Mutations in an antibody Fv modelled against a Symploca lectin domain

The target is an H-type lectin domain-containing protein from an unclassified Symploca, and the sequence used may cover only one domain. The site spans a stretch near its N-terminus and adjoining, largely polar loops.

Target: MAELIQREQANKTSPGSLTISFPTKYKSKPVVVISPYWQGQNKQISYIPTINKVTKKNFQVVSDNYADNYYVSWIAVGEV

Starting Fv: VH: QVQLQQSGAELVRPGTSVKISCKASGYTVTDYLMGWVKQRPGHGLEWIGDIDFEEGEINYNEKFKGKATLTADTSSSTAYMQLSSLTSEDSAVYFCATRQNGPEYWGQGTTLTVSS VL: DIQMTQSSSSFSVSLGDRTTITCKASEDSQDSLAWFQQKPGNAPRLLISGATTLQTGVPSRFSGSGSGKDYTLSITSLQTEDVATYYCQQRHSKNRTFGGGTKLEIK

The two are predicted to dock like this:
């Protein structure tokens, strides 16, 4: 059984939902964790990103940010 | 490949209305806002507003409320901007644009000429 | 609305020189500041987002700096293809205001 860690930062520049595709599809639904990340000197502590759904090939993130130096850092772990 | 294809140039009379389209392809339109920008010689670039395909939420620059009406059709992946009560000050190039997870894509521009 | 001021409307510069373009915001824009290049007949091209993040395909001679209300675009070793108009845009507020633009010309 092979586990694969995939991780990246997604620049989420608009409010609402964003679908993020895994570079490599998993065999079954992976575990995904996310964190907001501000590039630069933004001092906001709001716009908590939430995961809306996770599939073998992607997951969906929701947040209310409109500034474009907002990122969602994510890590996924699952079998391939 | 992401593309934003705008409708063609328009020559119209004062007092009329026009509707400019921006057809998106190559990405999931519900993930990103579609913005609109006006460029008139001597005035640079002006942000008109943006629209969310998923929820239909619109954010207007106050200067363009009543002048511009933004709509979007998710099934055809097309955003529209209607400009009403046209005057010579509405003569400009209009762009649609969308900011994504890295790149930003702009339509080719639509030239509007309002002439009597 | 956050007002964006580019104090110079145009510069004449020599090829190979270092040049800077400034942009001042009326309110703290929290580094959500973009720089665009536009050549006549074309749509604007995003060069830099988040005040400092160079976009893919943009030459490394371009860089952005600044924070708060004061932002700078730098071009080192100016090339002929860099002749264009440059705009800043704040993206901190929903209205996403542009600066008035700065035109670079060759001496």
């Amino acid at each position: 059984m092979a586990e694969l860690i995939q991780r990246e930062q997604a620049n989420k520049t608009s409010p609402g939902s964003l679908t993020i595709s895994f570079p490599t599809k998993y065999k079954s639904k992976p575990v995904v964790v996310i964190s907001p990340y501000w590039q630069g000197q933004n001092k906001q502590i709001s716009y908590i990103p939430t995961i809306n759904k996770v599939t073998k090939k992607n997951f969906q993130v929701v947040s209310d940010n409109y500034a474009d130096n907002y990122y969602v850092s994510w890590i996924a772990v699952g079998e391939v | 490949q992401v593309q934003l294809q705008q409708s063609g140039a328009e020559l119209v009379r004062p007092g009329t209305s026009v509707k400019i389209s921006c057809k998106a392809s190559g990405y999931t339109v519900t993930d990103y806002l579609m913005g609109w920008v006006k460029q008139r010689p001597g005035h640079g670039l002006e942000w008109i507003g943006d629209i969310d395909f998923e929820e239909g939420e619109i954010n207007y620059n106050e200067k363009f409320k009543g002048k511009a009406t933004l709509t979007a059709d998710t099934s055809s992946s097309t955003a529209y901007m209607q400009l009403s009560s046209l005057t010579s000050e509405d003569s400009a190039v209009y762009f649609c644009a969308t900011r994504q997870n890295g790149p930003e894509y702009w339509g080719q521009g639509t030239t509007l000429t309002v002439s009597s | 609305d956050i007002q964006m001021t580019q104090s110079s409307s145009s510069f004449s510069v020599s090829l190979g020189d270092r040049t800077t373009i400034t942009c001042k915001a009326s309110e703290d824009s929290q580094d959500s500041l973009a720089w665009f290049q536009q050549k006549p007949g074309n749509a604007p091209r995003l060069l830099i987002s988040g005040a400092t993040t160079l976009q893919t395909g943009v030459p490394s001679r371009f860089s952005g700096s600044g924070s708060g209300k004061d932002y700078t675009l730098s071009i080192t070793s100016l090339q002929t293809e860099d002749v264009a108009t440059y705009y800043c845009q704040q993206r901190h507020s929903k209205n996403r205001t542009f600066g008035g633009g700065t035109k670079l010309e060759i001496k």

All structures and outcomes are predictions drawn from modelled interfaces, and none is measured. Numbering runs sequentially along each chain, and residues without a heavy-chain or light-chain label belong to the target.

The starting Fv is the first baseline. Its heavy chain lies along Asn11 to Leu18, while its light chain meets the loops at Gln39 to Asn42 and Tyr66 to Asn69. Heavy-chain Arg99 and light-chain Arg91 both form salt bridges with Asp68.

The first candidate has aspartate in place of both heavy-chain Gly102, which makes no steady contact, and light-chain Ser49, which grazes Asp68. With both present, the Fv's hold is predicted to loosen. No reliable pose emerges, though added negative charge near Asp68 is a plausible cause.

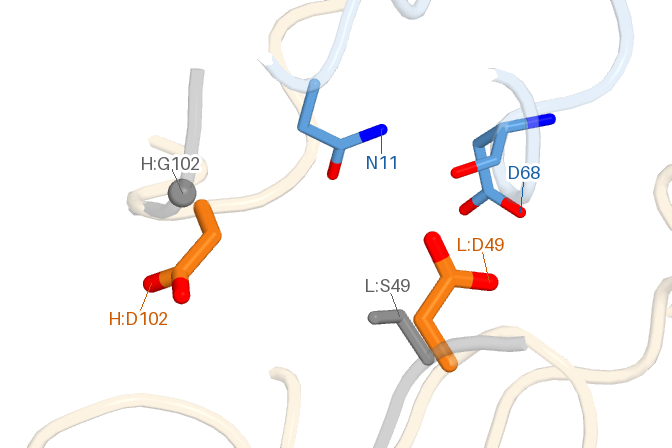
Aspartates in place of light-chain Ser49 and heavy-chain Gly102, laid onto the baseline pose near Asn11 and Asp68, with old side chains gray, new ones orange and target residues blue. Only one of the repeated predictions is pictured each time, with dashes for its possible hydrogen bonds; the text goes by what most predictions agree on, which may be fewer bonds.

The next candidate has arginine in place of heavy-chain Glu54, which lacks a steady contact, and tyrosine in place of light-chain Thr53, which brushes Gln39 and Tyr71. Computationally, it binds less favorably than the baseline. Its placement is too uncertain for contacts to explain why.

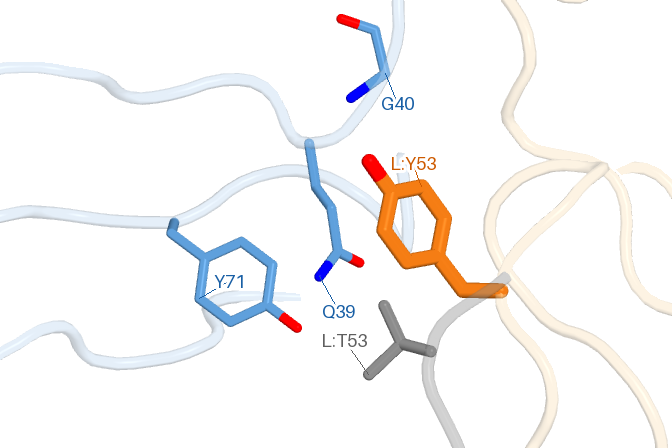
Tyrosine in place of light-chain Thr53, with Gln39, Gly40 and Tyr71.

In CDR-L3, asparagine goes in place of light-chain Arg91, which packs against Asp68 as well as pairing with its charge. Bearing this mutation, the Fv is predicted to bind more strongly, and it becomes the baseline. The asparagine hydrogen-bonds to both the side chain and backbone of Asp68, while light-chain Ser32 shifts its hydrogen bond from that backbone to Asn69. A compact amide apparently fits better than a long cation, perhaps because heavy-chain Arg99 already supplies a countercharge.

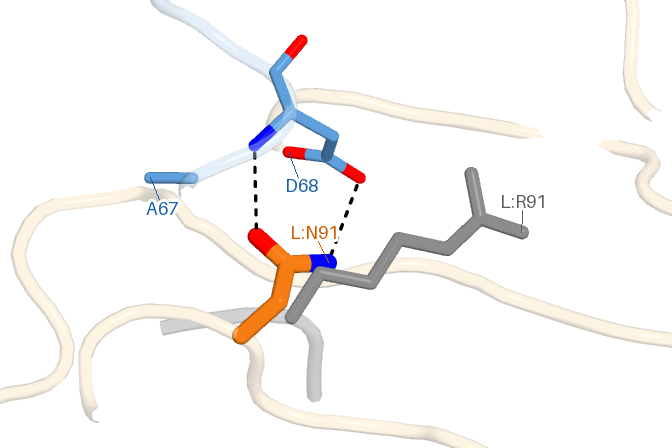
Asparagine in place of light-chain Arg91, with Ala67 and Asp68.

In CDR-H2, leucine goes in place of heavy-chain Asp52 and arginine in place of heavy-chain Glu57, neither of which touches the target steadily. Here the pair raises predicted binding, and both are carried forward. The arginine forms a salt bridge with Asp64 and packs on Pro15, and the leucine skims Pro15 and Gly16. Heavy-chain Asp31 and Tyr32 also gain contact with Leu18. Shedding acidic groups and adding a cation probably suits the surface near Asp64, although the two contributions cannot be separated.

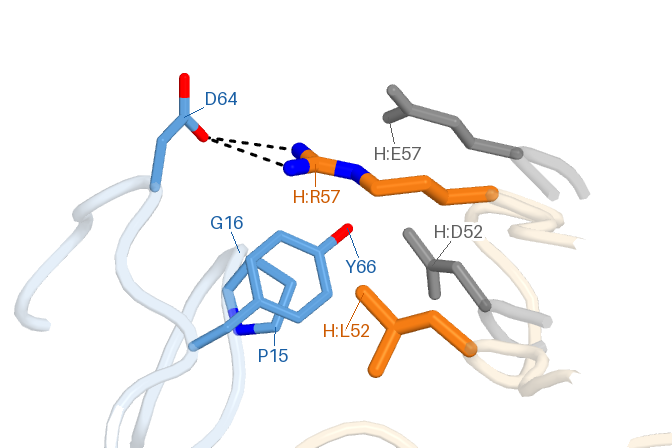
Arginine in place of heavy-chain Glu57 and leucine in place of heavy-chain Asp52, with Pro15, Gly16, Asp64 and Tyr66.

Another candidate has lysine in place of heavy-chain Gly102, now in faint contact with Asn11. In the model, this renders the Fv about as sticky as before, and the baseline stands. The lysine finds no steady partner, which likely explains why its charge adds nothing.

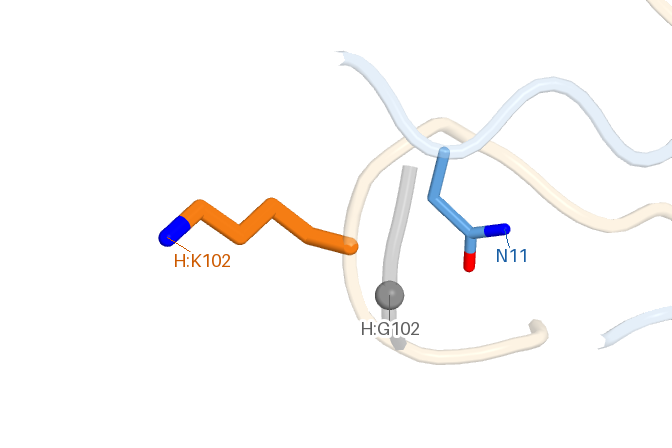
Lysine in place of heavy-chain Gly102, with Asn11.

Next, glutamine goes in place of light-chain Asp31, which rests on Gly40 and Gln41, and serine in place of light-chain Gly50, whose backbone hydrogen-bonds to Gln39 and Asp68. Provided both are present, the predicted hold loosens. The glutamine keeps a hydrogen bond to the Gln41 backbone but no longer packs there. The serine engages Asp68 and Asn69 but loses Gln39, and light-chain Ser49 leaves Asp68. Even a small side chain may disturb the fit of CDR-L2, though either mutation could be responsible.

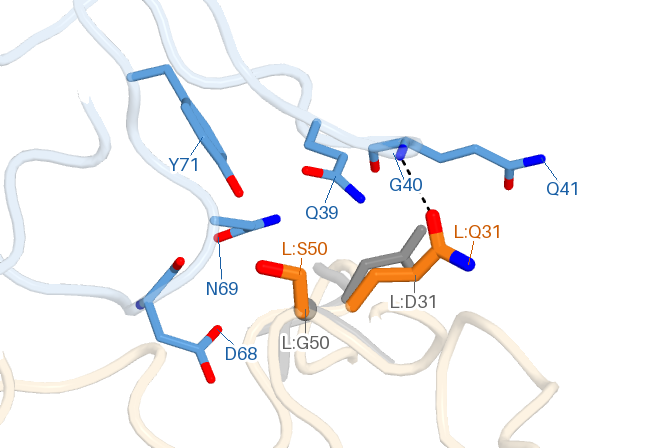
Glutamine in place of light-chain Asp31 and serine in place of light-chain Gly50, with Gln39 to Gln41, Asp68 and Asn69.

A further candidate has phenylalanine in place of heavy-chain Arg99, which contacts Thr13 and pairs with Asp68, and aspartate in place of light-chain Ser32, which hydrogen-bonds to Asn69. Its computed binding compares very unfavorably with the baseline, and no dependable pose is found. Removing the countercharge of Asp68 while adding an acid nearby is a likely cause.

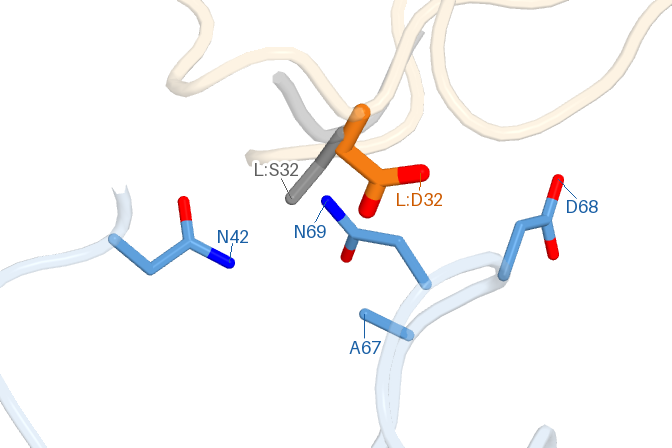
Aspartate in place of light-chain Ser32, with Asn42, Ala67, Asp68 and Asn69.

Tyrosine then goes in place of light-chain Gly50, the backbone partner of Gln39 and Asp68. Bearing this mutation alone, the Fv is predicted to bind far less strongly. The model cannot place it with confidence, which suggests that a ring does not fit where the glycine approaches both loops.

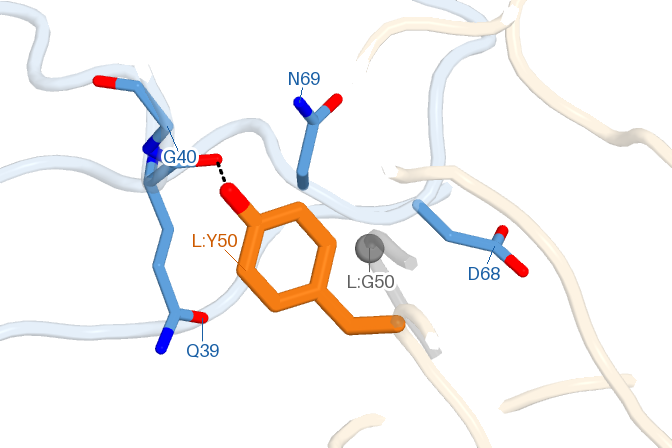
Tyrosine in place of light-chain Gly50, with Gln39, Gly40, Asp68 and Asn69.

The following candidate has arginine in place of the same light-chain Gly50 and tyrosine in place of light-chain Gln30, which touches Asn42, Lys43 and Asn69. Here the mutations lower predicted binding sharply. The arginine reaches Asn11, Asp68, Asn69 and Tyr71, but the glycine's backbone hydrogen bonds disappear. The tyrosine loses Lys43, and light-chain Asp31 releases Gln41. The new contacts seem not to compensate for a disturbed fit, consistent with the other replacements of this glycine.

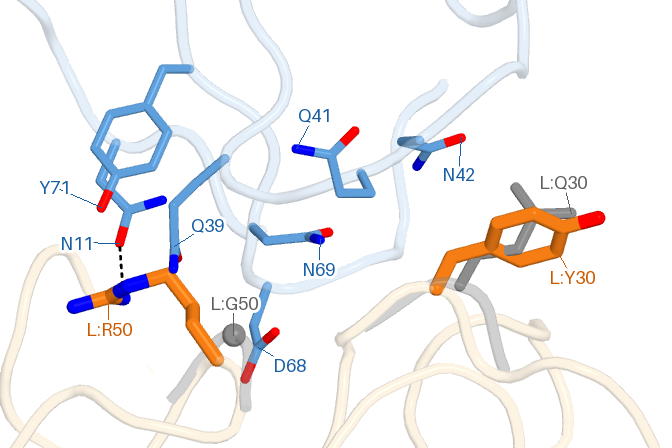
Arginine in place of light-chain Gly50 and tyrosine in place of light-chain Gln30, with Asn11, Gln39, Asn42, Asp68 and Tyr71.

Serine in place of heavy-chain Thr30, which grazes Ser17, is combined with aspartate in place of light-chain Ser32, a partner of Asn69. Together they render the modelled Fv less sticky. The new serine still only grazes Ser17. The aspartate packs along Ala67 to Asn69, close to the like charge of Asp68, and light-chain Gly50 and Asn91 each lose a hydrogen bond to that residue. Charge repulsion is the likelier explanation.

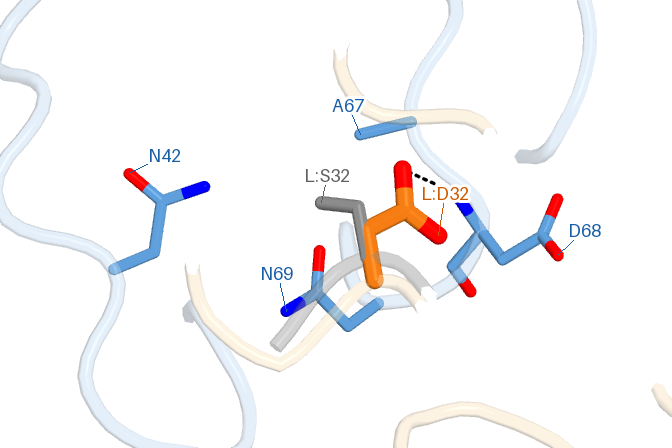
Aspartate in place of light-chain Ser32, shown with Asn42 and Ala67 to Asn69.

Another candidate has asparagine in place of heavy-chain Asp31, which packs on Leu18 and hydrogen-bonds to the Thr19 backbone, and glycine in place of heavy-chain Asn101, which skims Asn11, Lys12 and Leu18. With both present, the hold is expected to stay about the same, and neither is kept. The new asparagine bonds to Ser17 instead, the glycine makes only faint contact, and heavy-chain Arg57 leaves Pro15. Gains and losses appear to cancel.

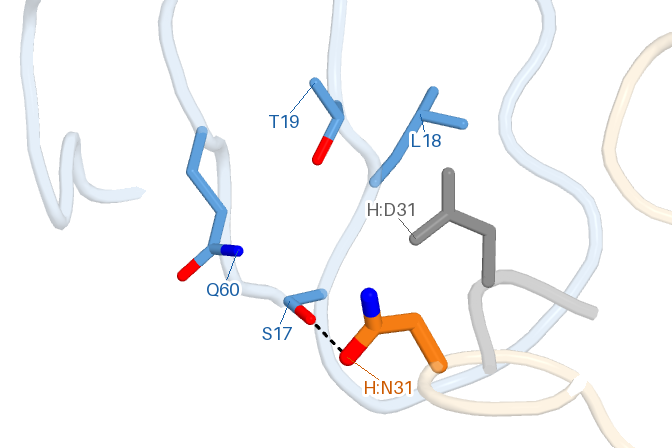
Asparagine in place of heavy-chain Asp31, with Ser17, Leu18, Thr19 and Gln60.

In CDR-H1, glutamate goes in place of the same heavy-chain Asp31, and isoleucine in place of heavy-chain Leu33, which packs on Ser14, Pro15 and Tyr66. Computationally, this Fv binds more favorably and becomes the baseline. The glutamate lies along Ser17 to Thr19 and hydrogen-bonds to both the backbone and side chain of Thr19. The isoleucine retains Pro15 and Tyr66, and heavy-chain Glu54 gains a hydrogen bond to Ser17, though heavy-chain Arg99 loses Thr13. The glutamate's longer reach may help, but this candidate does not isolate it.

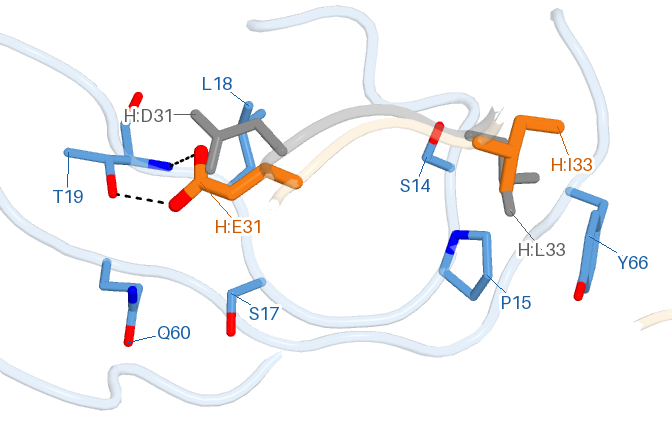
Glutamate in place of heavy-chain Asp31 and isoleucine in place of heavy-chain Leu33, with Ser14, Pro15, Ser17 to Thr19 and Tyr66.

The next candidate has phenylalanine in place of heavy-chain Val29, which has no steady contact, and glycine in place of heavy-chain Asn101, now packed on Leu18. Bearing these mutations, the Fv binds with roughly unchanged predicted strength, and the baseline stays. The phenylalanine finds no partner either. The loss of Leu18 packing may be offset as heavy-chain Arg99 regains Thr13 and heavy-chain Gly102 bonds to Asn11.

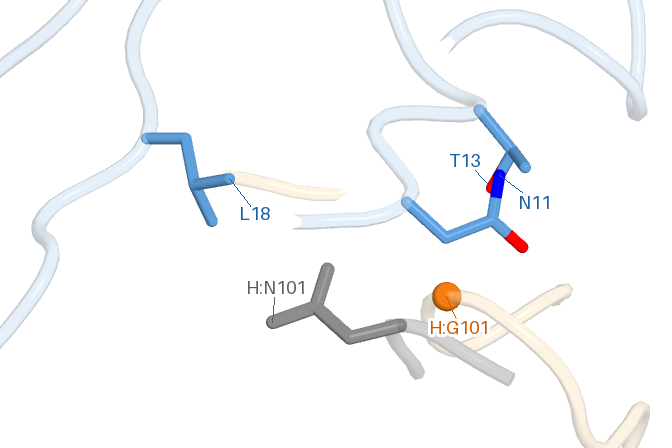
Glycine in place of heavy-chain Asn101, with Asn11, Thr13 and Leu18.

Arginine then goes in place of heavy-chain Ile33, which sits on Pro15 and Tyr66, and tyrosine in place of light-chain Ser32, bonded to Asn69. Here predicted binding falls steeply. No trustworthy pose results, so the cause is uncertain, but a charge on a nonpolar patch and a ring at a serine-sized position could each disrupt the fit.

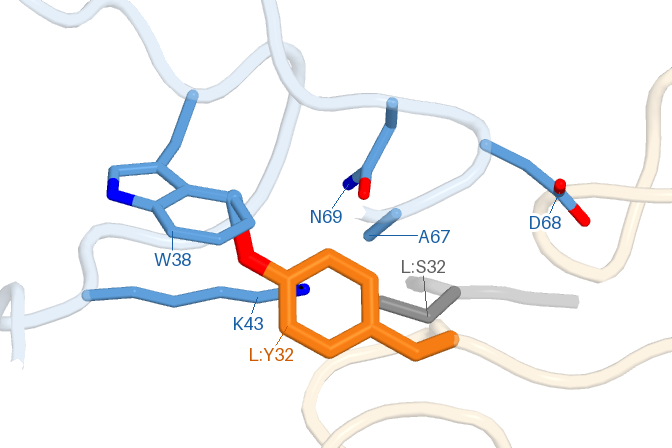
Tyrosine in place of light-chain Ser32, with Trp38, Lys43 and Ala67 to Asn69.

Leucine in place of heavy-chain Ile33 restores the original residue against Pro15 and Tyr66. This renders the modelled Fv no more or less sticky, and isoleucine stays. The leucine covers the same residues and also packs on Ser14. The two isomers appear interchangeable, which points to heavy-chain Glu31 as the source of the earlier gain.

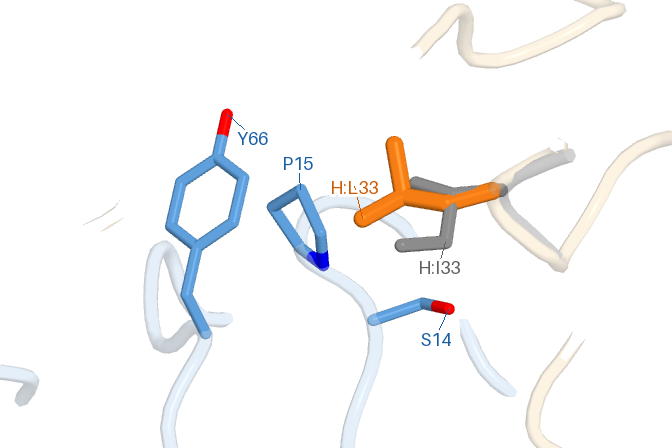
Leucine in place of heavy-chain Ile33, with Ser14, Pro15 and Tyr66.

Another candidate has histidine in place of light-chain Thr53, at the fringe of Gln39 and Tyr71, and phenylalanine in place of light-chain Asn91, hydrogen-bonded to Asp68. Provided both are present, the predicted hold loosens greatly. The histidine remains peripheral. The phenylalanine packs on Thr13 and Tyr66 to Asp68 but offers no side-chain hydrogen bond, and heavy-chain Ile33 and light-chain Lys94 lose Tyr66. The ring probably crowds this loop while depriving Asp68 of a polar partner, though it is not tested alone.

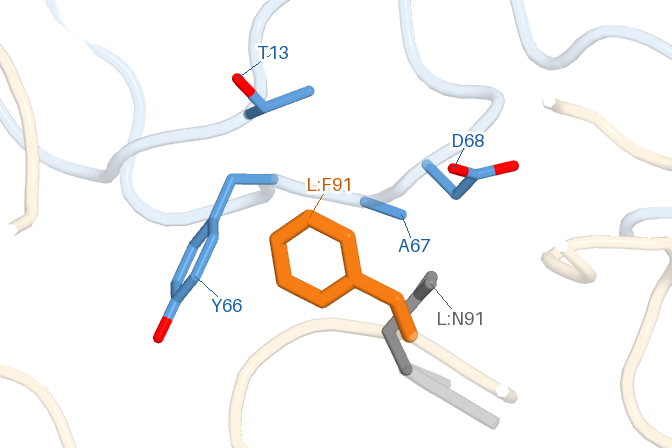
Phenylalanine in place of light-chain Asn91, with Thr13, Tyr66, Ala67 and Asp68.

Alanine in place of heavy-chain Ile33, over Pro15 and Tyr66, is paired with tyrosine in place of light-chain Gln30, whose backbone bonds to Asn69. Computationally, the candidate binds less favorably than the baseline. The tyrosine keeps that bond and packs on Asn42. The alanine keeps a backbone hydrogen bond to Ser14 but reaches neither Pro15 nor Tyr66, and heavy-chain Glu31 and Glu54 lose Ser17. Lost nonpolar packing is a plausible reason.

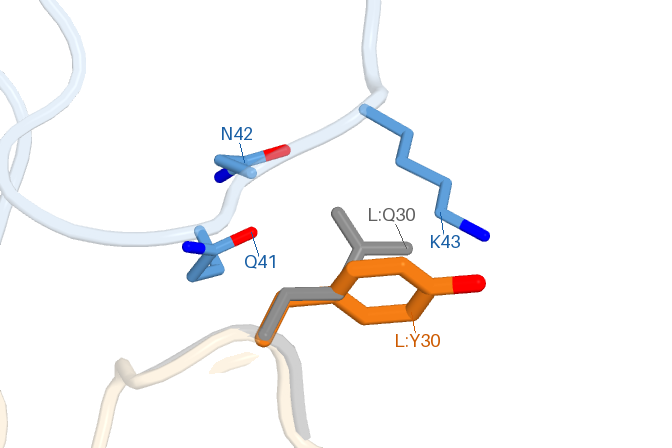
Tyrosine in place of light-chain Gln30, with Gln41, Asn42 and Lys43.

The best design overall carries heavy-chain Glu31, Ile33, Leu52 and Arg57 and light-chain Asn91. It is predicted to bind far better than the starting Fv, with moderate confidence in the modelled interface.

Final Fv: VH: QVQLQQSGAELVRPGTSVKISCKASGYTVTEYIMGWVKQRPGHGLEWIGDILFEEGRINYNEKFKGKATLTADTSSSTAYMQLSSLTSEDSAVYFCATRQNGPEYWGQGTTLTVSS VL: DIQMTQSSSSFSVSLGDRTTITCKASEDSQDSLAWFQQKPGNAPRLLISGATTLQTGVPSRFSGSGSGKDYTLSITSLQTEDVATYYCQQNHSKNRTFGGGTKLEIK

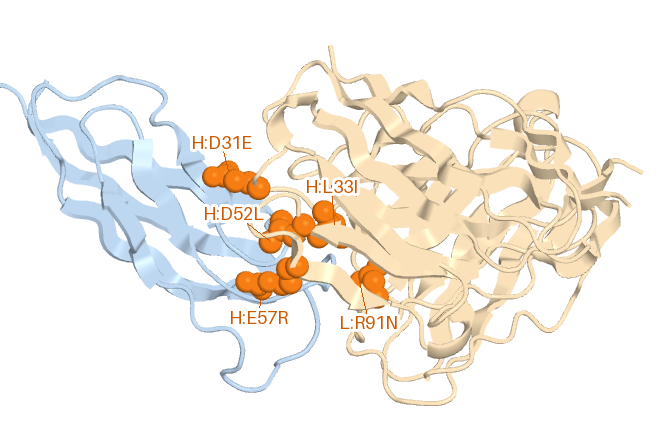
The final complex, with the target pale blue, the Fv pale orange and side chains that differ from the start as orange spheres.

The predictions favor a binder that surrounds Asp68 with complementary polar groups: a cation at heavy-chain 99, a compact amide at light-chain 91 and the backbone of a glycine at light-chain 50, with a small, neutral serine at light-chain 32 bonding to neighboring Asn69. On the heavy chain, they favor glutamate at 31 to reach Thr19, leucine or isoleucine at 33 to cover Pro15 and Tyr66, and leucine at 52 together with arginine at 57 to meet Pro15 and Asp64. Mutations at heavy-chain 29 and 101 together, or lysine at heavy-chain 102, make little difference. The predictions disfavor any tested side chain at light-chain 50 and, on the evidence of paired mutations, acids near Asp68, aromatic rings at light-chain 32 or 91, and a very small or charged residue at heavy-chain 33.